Client: The target is an ArsR family transcriptional regulator from Thermodesulfobium, and the binder is an antibody Fv, VH plus VL, each chain numbered straight through from its first residue.

Target: MLQLFDAHAELCKSLSSSKRLMIIAMLAEGEANVTEIAKTIGARPSTVSQHLAILRSHNLVEARKEGKTIYYSLSDKRLGEACNLIRQILYETMKKKGNFAKEMSLESNFLCFKIKK

Starting Fv, our first baseline: VH: EVQLQESGPGLVKPSETLSLTCTVSGFSLSYYNISWVRQPPGKGLEWLGVMDSRGSPYYNSVFKSRLTISKDNSKNQVSLKLSSVTAADTAVYYCARSRSPYIPLDYWGQGTLVTVSS VL: DIVLTQSPDSLAVSLGERATINCRASESLFRGLSYKLHWFQQKPGQPPKLLIYRASNRASGIPDRFSGSGSRTDFTLTISSLQAEDVAVYYCHQTKSSPQTFGGGTKVEIK

This is the structural model for those sequences.
């Protein structure tokens, strides 16, 4: 009984990084290499590699080689869907309280966040 | 090294079926999607559909009733069939690849002109 | 279907001058973490060539004079200093939703 909830808690801890949540969101759309991920989330390739190592150690991402390039993908696409649902709940909650009213959309808030980084 | 090459008859009669083949090399069809895009002479680009890496076709609804896209992994080929053609189907036909539906078409074939004429 | 409207339809620019091409989408092109708007160059008798992907990223081997910008529904391709080899038709392209769609094209010529 508690073993499943303990495992669930450890999974949630592995997701407790804005950068790792962005990586999961990107990989939900398909596989990507470190360079592509770094460009998309606005982070250094070394930082992305560190986050991918954490995700990989929790079996949340997989890697495959094609020539000299390593492509990462989600081990289960439902992880991406679950994280997206959580973001939708957050967006709707913040919209009700007026926190997003000035920015008007989830994409606008994400772009502002990316730019500040 | 990455190459895509379209082939097939350059002339097709009205009401018949246009049949083209895209032969690929330098990458695996198991990891890449192949889209078909056409361009009527002097006009813009029109996306027809895609064969995804898992073997499922998806079609532009405008063509769905006439269009079949199929894949043969053993021959490194993706095929296009467009039935009941008219002069409006005269165009250069391209195949192009991507890793996923949201990633841009990074490599294109040279294109093959298909003319629909009696 | 997402309609992409390019402007102008044609553009004549002196060598070394700036060329600006606009693309407007009928709805936001944001999906996941980026705008799914891409720019292609096409010369006569050639297939389209990818210039810019995800609104602002230069494809491999594309000169620095090409840049992309914009957000949501309004996107711009800029050639900062037009060269003779840049005479071509330029297309915007979206991969946010099926069917994928293209703009009508912008022909760039030397004045």
């Amino acid at each position: 009984m508690l073993q499943l909830f303990d495992a669930h808690a450890e999974l949630c801890k592995s997701l407790s990084s804005s950068k790792r949540l962005m990586i999961i969101a990107m990989l939900a759309e398909g596989e990507a290499n470190v360079t592509e991920i770094a460009k998309t989330i606005g982070a250094r390739p070394s930082t992305v590699s560190q986050h991918l190592a954490i995700l990989r150690s929790h079996n949340l991402v997989e890697a495959r080689k094609e020539g000299k390039t390593i492509y990462y993908s989600l081990s289960d696409k439902r992880l991406g869907e679950a994280c997206n649902l959580i973001r939708q709940i957050l967006y709707e909650t913040m919209k009700k309280k007026g926190n997003f009213a000035k920015e008007m959309s989830l994409e606008s808030n994400f772009l502002c966040f990316k730019i500040k980084k | 090294e990455v190459q895509l090459q379209e082939s097939g008859p350059g002339l097709v009669k009205p009401s018949e079926t246009l049949s083209l083949t895209c032969t690929v090399s330098g990458f695996s069809l198991s990891y890449y999607n192949i889209s078909w895009v056409r361009q009527p002479p002097g006009k813009g680009l029109e996306w027809l559909g895609v064969m995804d890496s898992r073997g499922s076709p998806y079609y532009n609804s405008v063509f769905k009733s006439r269009l079949t896209i199929s894949k043969d992994n053993s021959k490194n080929q993706v095929s296009l069939k467009l039935s009941s053609v008219t002069a409006a189907d005269t165009a250069v036909y391209y195949c192009a690849r991507s890793r996923s539906p949201y990633i841009p078409l990074d490599y294109w074939g040279q294109g093959t002109l298909v003319t629909v004429s009696s | 279907d997402i309609v992409l409207t390019q402007s102008p339809d044609s553009l004549a620019v002196s060598l070394g001058e700036r060329a600006t091409i606009n693309c407007r989408a009928s709805e936001s092109l944001f999906r996941g973490l980026s705008y799914k708007l891409h720019w292609f160059q096409q010369k006569p008798g050639q297939p389209p060539k990818l210039l810019i992907y995800r609104a602002s990223n230069r494809a491999s081997g594309i000169p620095d004079r090409f840049s992309g910008s914009g957000s949501r529904t309004d996107f711009t391709l800029t050639i900062s200093s037009l060269q003779a080899e840049d005479v071509a038709v330029y297309y915007c392209h979206q991969t946010k939703s099926s069917p994928q769609t293209f703009g009508g094209g912008t022909k760039v010529e030397i004045k």

Nothing discussed here has been made or assayed; structures and binding effects alike are computed predictions. First round: VH Y31R with VH Y32A. In CDR-H1, Y31 packs against the target's R64, while Y32 hydrogen-bonds to and packs on the target's E66. Is the Y31R and Y32A variant a stronger or weaker binder than the baseline?

Consultant: Weaker, by a wide predicted margin, so the baseline stays. The model finds no dependable placement for the variant, so there are no new contacts to read. Plausibly, R31 brings a positive charge up to the positive R64, and A32 has neither ring nor hydroxyl to offer E66. The round can't say which mutation costs more.

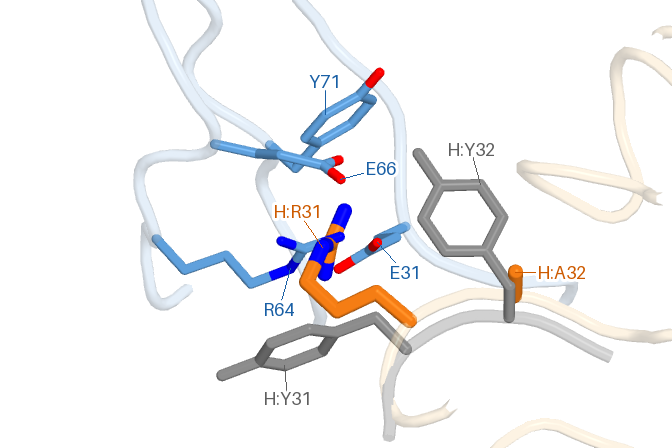
VH Y31R and Y32A, laid onto the earlier design's pose, with the old side chains in gray, the new ones in orange and the target's E31, R64, E66 and Y71 in blue. Here and below, any dashes link polar atoms that lie close in one sampled model; the text goes by what most predictions agree on, which may be fewer bonds.

Client: Now VH Y32Q alone. The baseline's Y32 still has its hydrogen bond and packing with the target's E66. Could you give me your verdict: a help, a hindrance, or neither for binding the target?

Consultant: A hindrance, and a large one in the predictions. The baseline is unchanged, and again no trustworthy pose emerges. Glutamine is polar and can hydrogen-bond, but it has no aromatic ring. Since this mutation stands alone, the loss belongs to position 32, and the ring is probably part of what matters there.

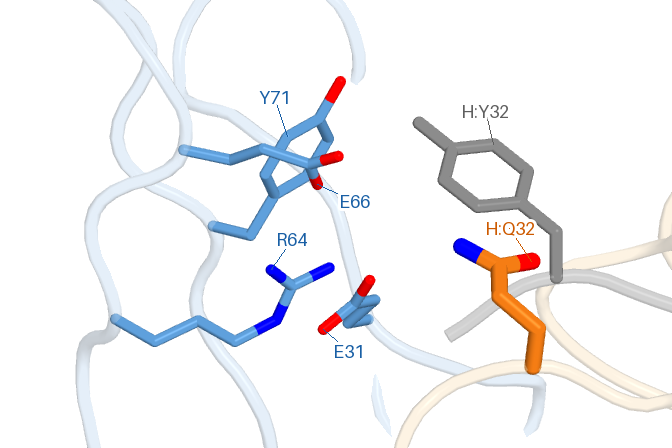
VH Y32Q beside the target's E31, R64, E66 and Y71.

Client: Next, VH R99Y with VL N57Q. In CDR-H3, R99 packs on the target's E31 and Y71 and forms a salt bridge with its E36. In CDR-L2, N57 only grazes the target's K39. Would you expect this pair to help the binder engage the target?

Consultant: No, it should hinder engagement badly, by prediction. We keep the baseline. The variant's placement is too uncertain to list contacts. Tyrosine can still pack, but it has no positive charge to pair with E36, which may be the main cost. N57Q can't be cleared, because the two are tested together.

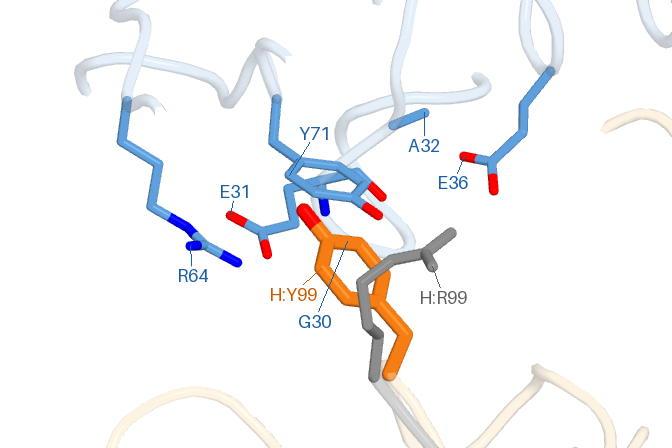
VH R99Y, laid onto the earlier design's pose, near the target's G30, E31, A32, E36, R64 and Y71.

Client: Then two VL mutations, S34T and N57T. S34, in CDR-L1, has no lasting contact with the target, and N57 has that slight touch on K39. Predict the consequence for target engagement.

Consultant: Probably stronger engagement, so this variant becomes the baseline. T34 now lightly touches the target's T40, while T57 makes no steady contact. The pose shifts, and VL L33 gives up its packing on the target's M26. These contacts don't explain the predicted gain, and the pair doesn't show which threonine matters.

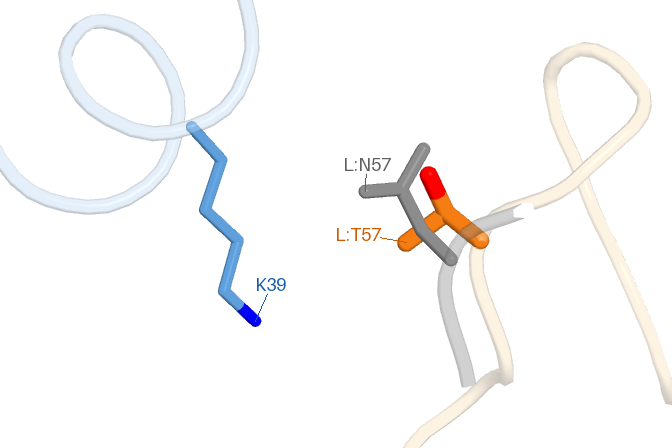
VL N57T near the target's K39.

Client: On that new baseline, VH Y58F with VH R99K. Y58, in CDR-H2, has no steady target contact; R99 still packs on E31 and Y71 and bridges to E36. Is this variant a stronger or weaker binder than the baseline?

Consultant: Weaker, according to the prediction, and it is not carried forward. F58 touches nothing steadily. K99 keeps its packing on E31 and Y71, but in a shifted pose its salt bridges go to the target's E31 and E66 instead of E36, and it sits close to the positive R64. That like-charge proximity may contribute, though Y58F is mixed into the result.

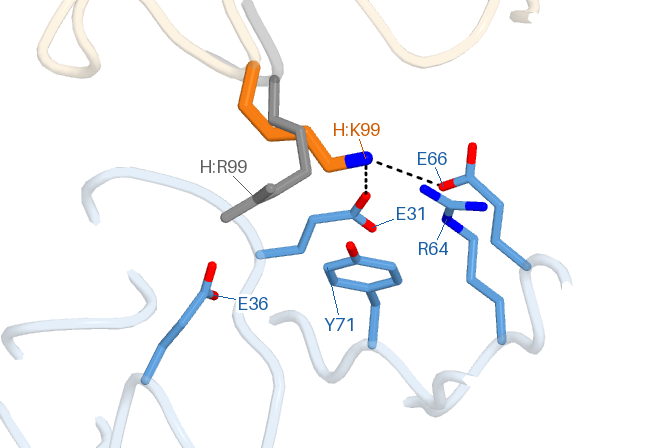
VH R99K among the target's E31, E36, R64, E66 and Y71.

Client: Back to CDR-H1 with VH Y31D alone. Y31 packs on the target's R64. What's your verdict: a help, a hindrance, or neither?

Consultant: A hindrance, as modelled; the baseline holds. D31 makes no steady contact, even though its charge is opposite to R64's. The pose moves: VH Y32 loses both its hydrogen bond and its packing with E66, and R99 loses E36 and ends up near R64. In partial exchange, VL K36 packs on the target's E29 and VL Y53 hydrogen-bonds to E36. The likely reason is that aspartate is too small to replace tyrosine's packing.

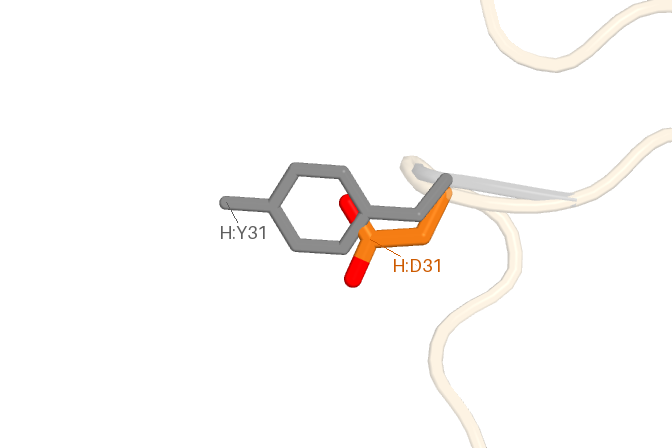
VH Y31D, with the old binder laid onto the new pose and no target residue close enough to be drawn.

Client: On the light chain, VL G32S with VL K36N, both in CDR-L1. G32 hydrogen-bonds to the target's E29 through its backbone, and K36 forms a salt bridge with the same E29. Would you expect the pair to help?

Consultant: No, it should hinder engagement, on the predictions, and the baseline remains. S32 packs on E29 and F113, but N36 has no steady contact. The pose shifts: VH P101 now packs on E29, and VH Y102 packs on M26 and hydrogen-bonds to its backbone. Lost are VH S100's hydrogen bond to the backbone of E29 and VL L33's packing on A25. Neutral asparagine can't keep a salt bridge with E29, a likely cost, but the share due to G32S is unknown.

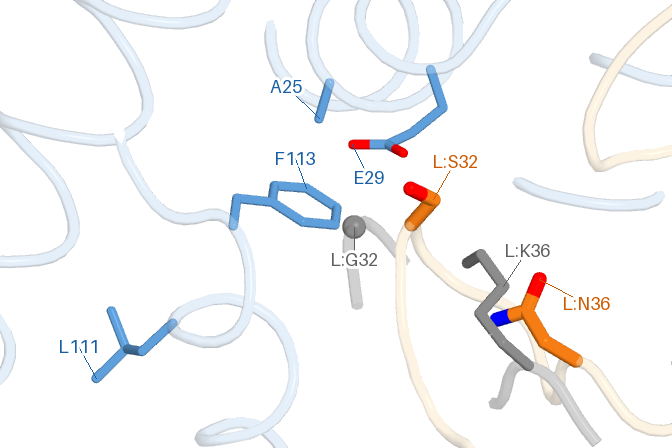
VL G32S and K36N near the target's A25, E29, L111 and F113.

Client: VH R99K again, now with VH S100N. R99 has its E31, Y71 and E36 contacts, and the side chain of S100 hydrogen-bonds to the backbone of the target's E29. Predict the consequence for engagement.

Consultant: Probably weaker engagement, so no change of baseline. K99 repeats the earlier pattern: packing on E31 and Y71, salt bridges with E31 and E66, and R64 uncomfortably near. N100 packs on G30 and moves its hydrogen bond to the backbone of E31. R99K has now sat in two losing pairs with different partners, which hints that lysine is a poor substitute for arginine here without proving it.

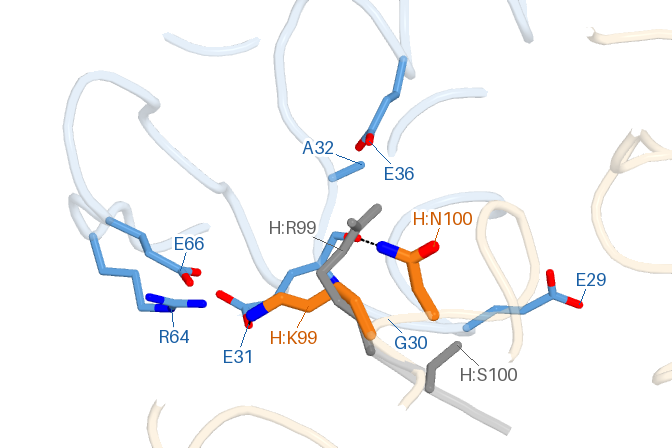
VH R99K and S100N around the target's E29, G30, E31, A32, E36, R64 and E66.

Client: VL G32V by itself. G32's contact is the backbone hydrogen bond to E29. Is the G32V variant a stronger or weaker binder than the baseline?

Consultant: Stronger, by prediction, and it becomes the baseline. The backbone hydrogen bond goes, as does VL L33's packing on A25, but V32 packs on A25, E29 and C112. A greasy side chain probably suits the nonpolar A25 and C112 better than glycine, which has no side chain to offer. With only one mutation, the gain is its own.

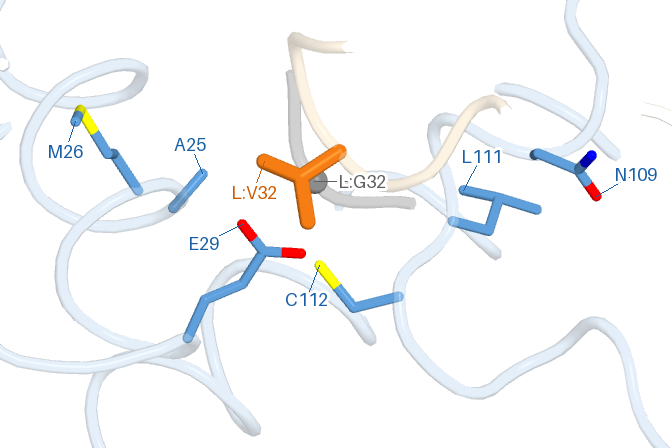
VL G32V beside the target's A25, M26, E29, N109, L111 and C112.

Client: Two neighbors of that residue: VL F30L and VL L33I. F30 packs on the target's E107, and L33 on its M22 and T40. A help, a hindrance, or neither?

Consultant: A hindrance, and a severe one in the predictions; the baseline stands. No reliable pose comes out. Both replacements are still hydrophobic, so greasiness alone doesn't seem to be enough. The loss of F30's aromatic ring may matter, as may the changed shape at 33, but the round doesn't separate them.

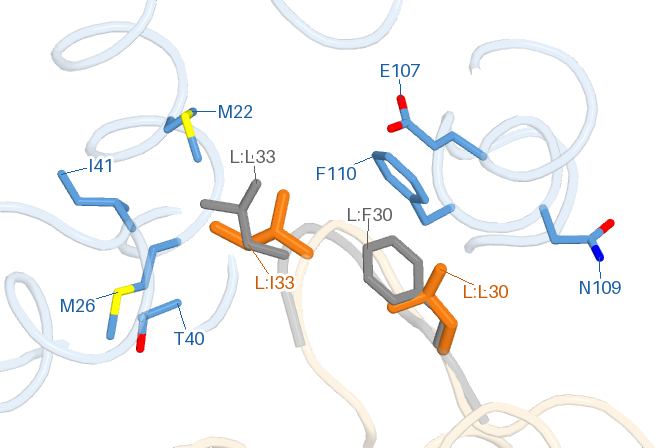
VL F30L and L33I near the target's M22, M26, T40, I41, E107, N109 and F110.

Client: VH R99V with VL S28P. R99 packs on E31 and Y71 and bridges to E36; S28, in CDR-L1, has no steady contact. Would you expect this to help the binder engage the target?

Consultant: No, engagement should suffer greatly, according to the model. The baseline is kept, and the variant has no pose worth interpreting. Valine is uncharged, so it can't form the salt bridge with E36, the likeliest cost. S28P might add to the damage.

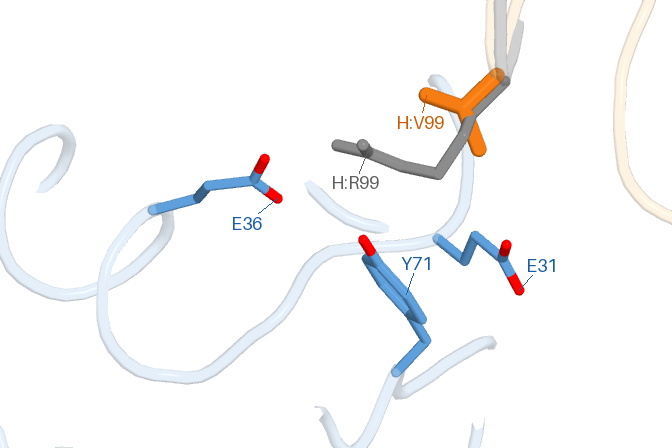
VH R99V, laid onto the earlier design's pose, near the target's E31, E36 and Y71.

Client: VH Y102H with VL F30R. Y102, in CDR-H3, packs on the target's E29, and F30 packs on its E107. Predict the consequence for target engagement.

Consultant: Probably much weaker engagement, leaving the baseline in place. Once more the placement is unresolved. R30 could in principle attract the negative E107, yet any such benefit doesn't rescue the pair. Both mutations remove a tyrosine or phenylalanine that packs on the target, so either could be responsible.

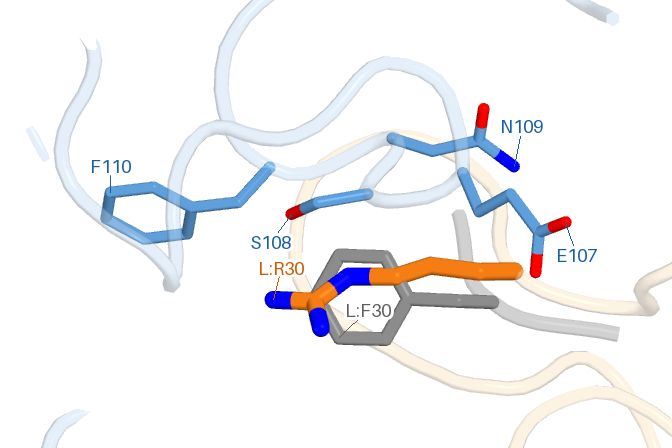
VL F30R near the target's E107, S108, N109 and F110.

Client: VH F27V with VH Y31S. F27 brushes the target's E66, and Y31 packs on R64. Stronger or weaker than the baseline?

Consultant: Weaker, with a large predicted drop, so it is set aside. V27 still brushes E66, but S31 only skims E31 and R64. In the shifted pose, R99 sits near R64, VH S100 packs on G30, VH P101 packs on E29, and VL R31 loses its packing on E29. Serine is probably too small to cover R64 as tyrosine does, though F27V may share the blame.

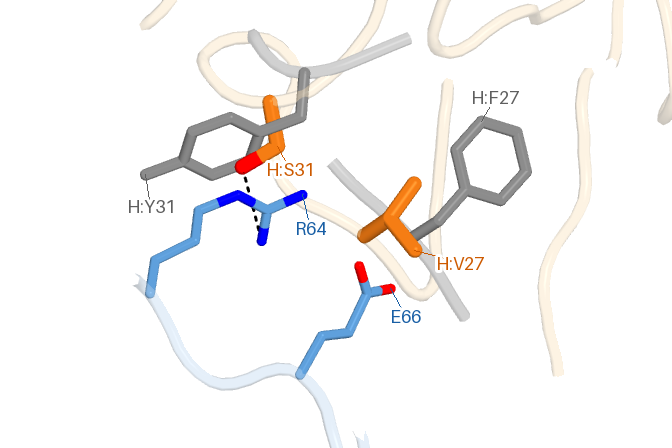
VH F27V and Y31S near the target's R64 and E66.

Client: VH S53K with VH I103H. S53, in CDR-H2, has no steady contact; I103, in CDR-H3, just touches the target's E31. Your verdict: help, hindrance, or neither?

Consultant: A help, on the predictions, and the new baseline. K53 makes no steady contact, while H103 packs on G30. Elsewhere, R99 gains a hydrogen bond to the backbone of E31 and VL T57 packs on K39, but VL R72 loses its salt bridge with E107. H103's added packing may contribute, but the pair doesn't isolate it.

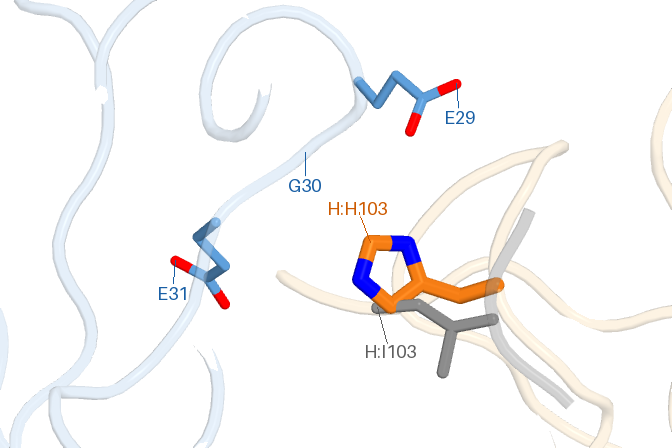
VH I103H near the target's E29, G30 and E31.

Client: VH S100E with VL F30L. S100's side chain hydrogen-bonds to the backbone of E29, and F30 now packs on N109 and F110. Would you expect this pair to help?

Consultant: No, it should hinder engagement severely, as predicted, and the baseline is retained. E100 packs on G30 and hydrogen-bonds to the backbone of E31, but its negative charge lies close to E31's own. R99 gains a salt bridge with E31, H103 loses G30, and L30 merely touches E107. Like charges at 100 and the missing ring at 30 are both plausible causes.

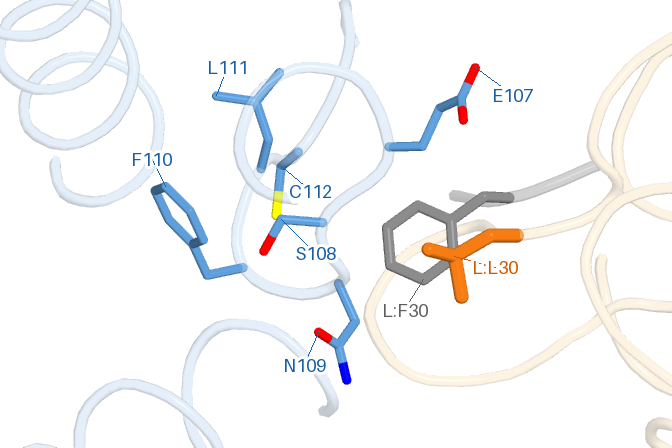
VL F30L near the target's E107, S108, N109, F110, L111 and C112.

Client: So which design stands best overall, and what does it carry?

Consultant: The one with VH S53K and I103H plus VL G32V, S34T and N57T. It is predicted to bind far better than the starting Fv, with moderate confidence in its modelled interface.

Best design: VH: EVQLQESGPGLVKPSETLSLTCTVSGFSLSYYNISWVRQPPGKGLEWLGVMDKRGSPYYNSVFKSRLTISKDNSKNQVSLKLSSVTAADTAVYYCARSRSPYHPLDYWGQGTLVTVSS VL: DIVLTQSPDSLAVSLGERATINCRASESLFRVLTYKLHWFQQKPGQPPKLLIYRASTRASGIPDRFSGSGSRTDFTLTISSLQAEDVAVYYCHQTKSSPQTFGGGTKVEIK

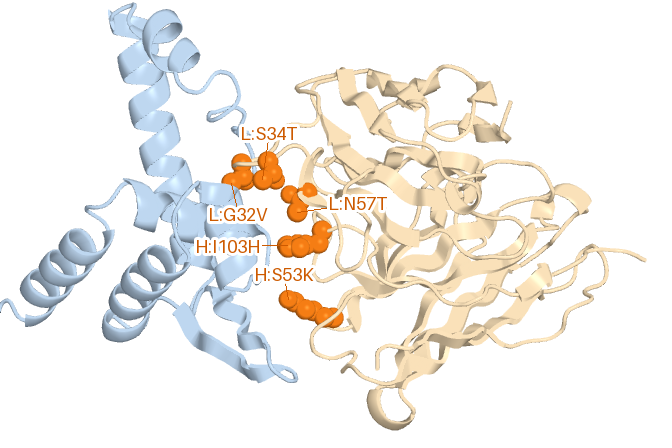
The whole final complex, with the target in pale blue, the binder in pale orange and the side chains that differ from the start as orange spheres.

Client: What does this target want from a binder?

Consultant: The predictions favor aromatic residues in CDR-H1. Keep VH Y32 for E66 and Y31 for R64: glutamine at 32 and aspartate at 31 each lose on their own, and the arginine and serine tried at 31 lose in pairs. At VH 99, keep arginine for E36, E31 and Y71. Tyrosine, valine and lysine all sit in losing pairs, so the case is consistent but never isolated.

On the light chain, the clearest gain is a small hydrophobic residue at 32, where valine packs by A25. Phenylalanine at 30 and leucine at 33 look worth keeping, as does K36 for its salt bridge with E29, though all their replacements were tested in pairs. The same caution covers VH S100 and Y102. Threonines at VL 34 and 57, and histidine at VH 103 with lysine at 53, come with gains that can't be assigned to single residues.

What to avoid, then, is shrinking the CDR-H1 tyrosines, giving up the positive charge at VH 99, or placing a negative charge near the acidic stretch around E29, E31 and E36.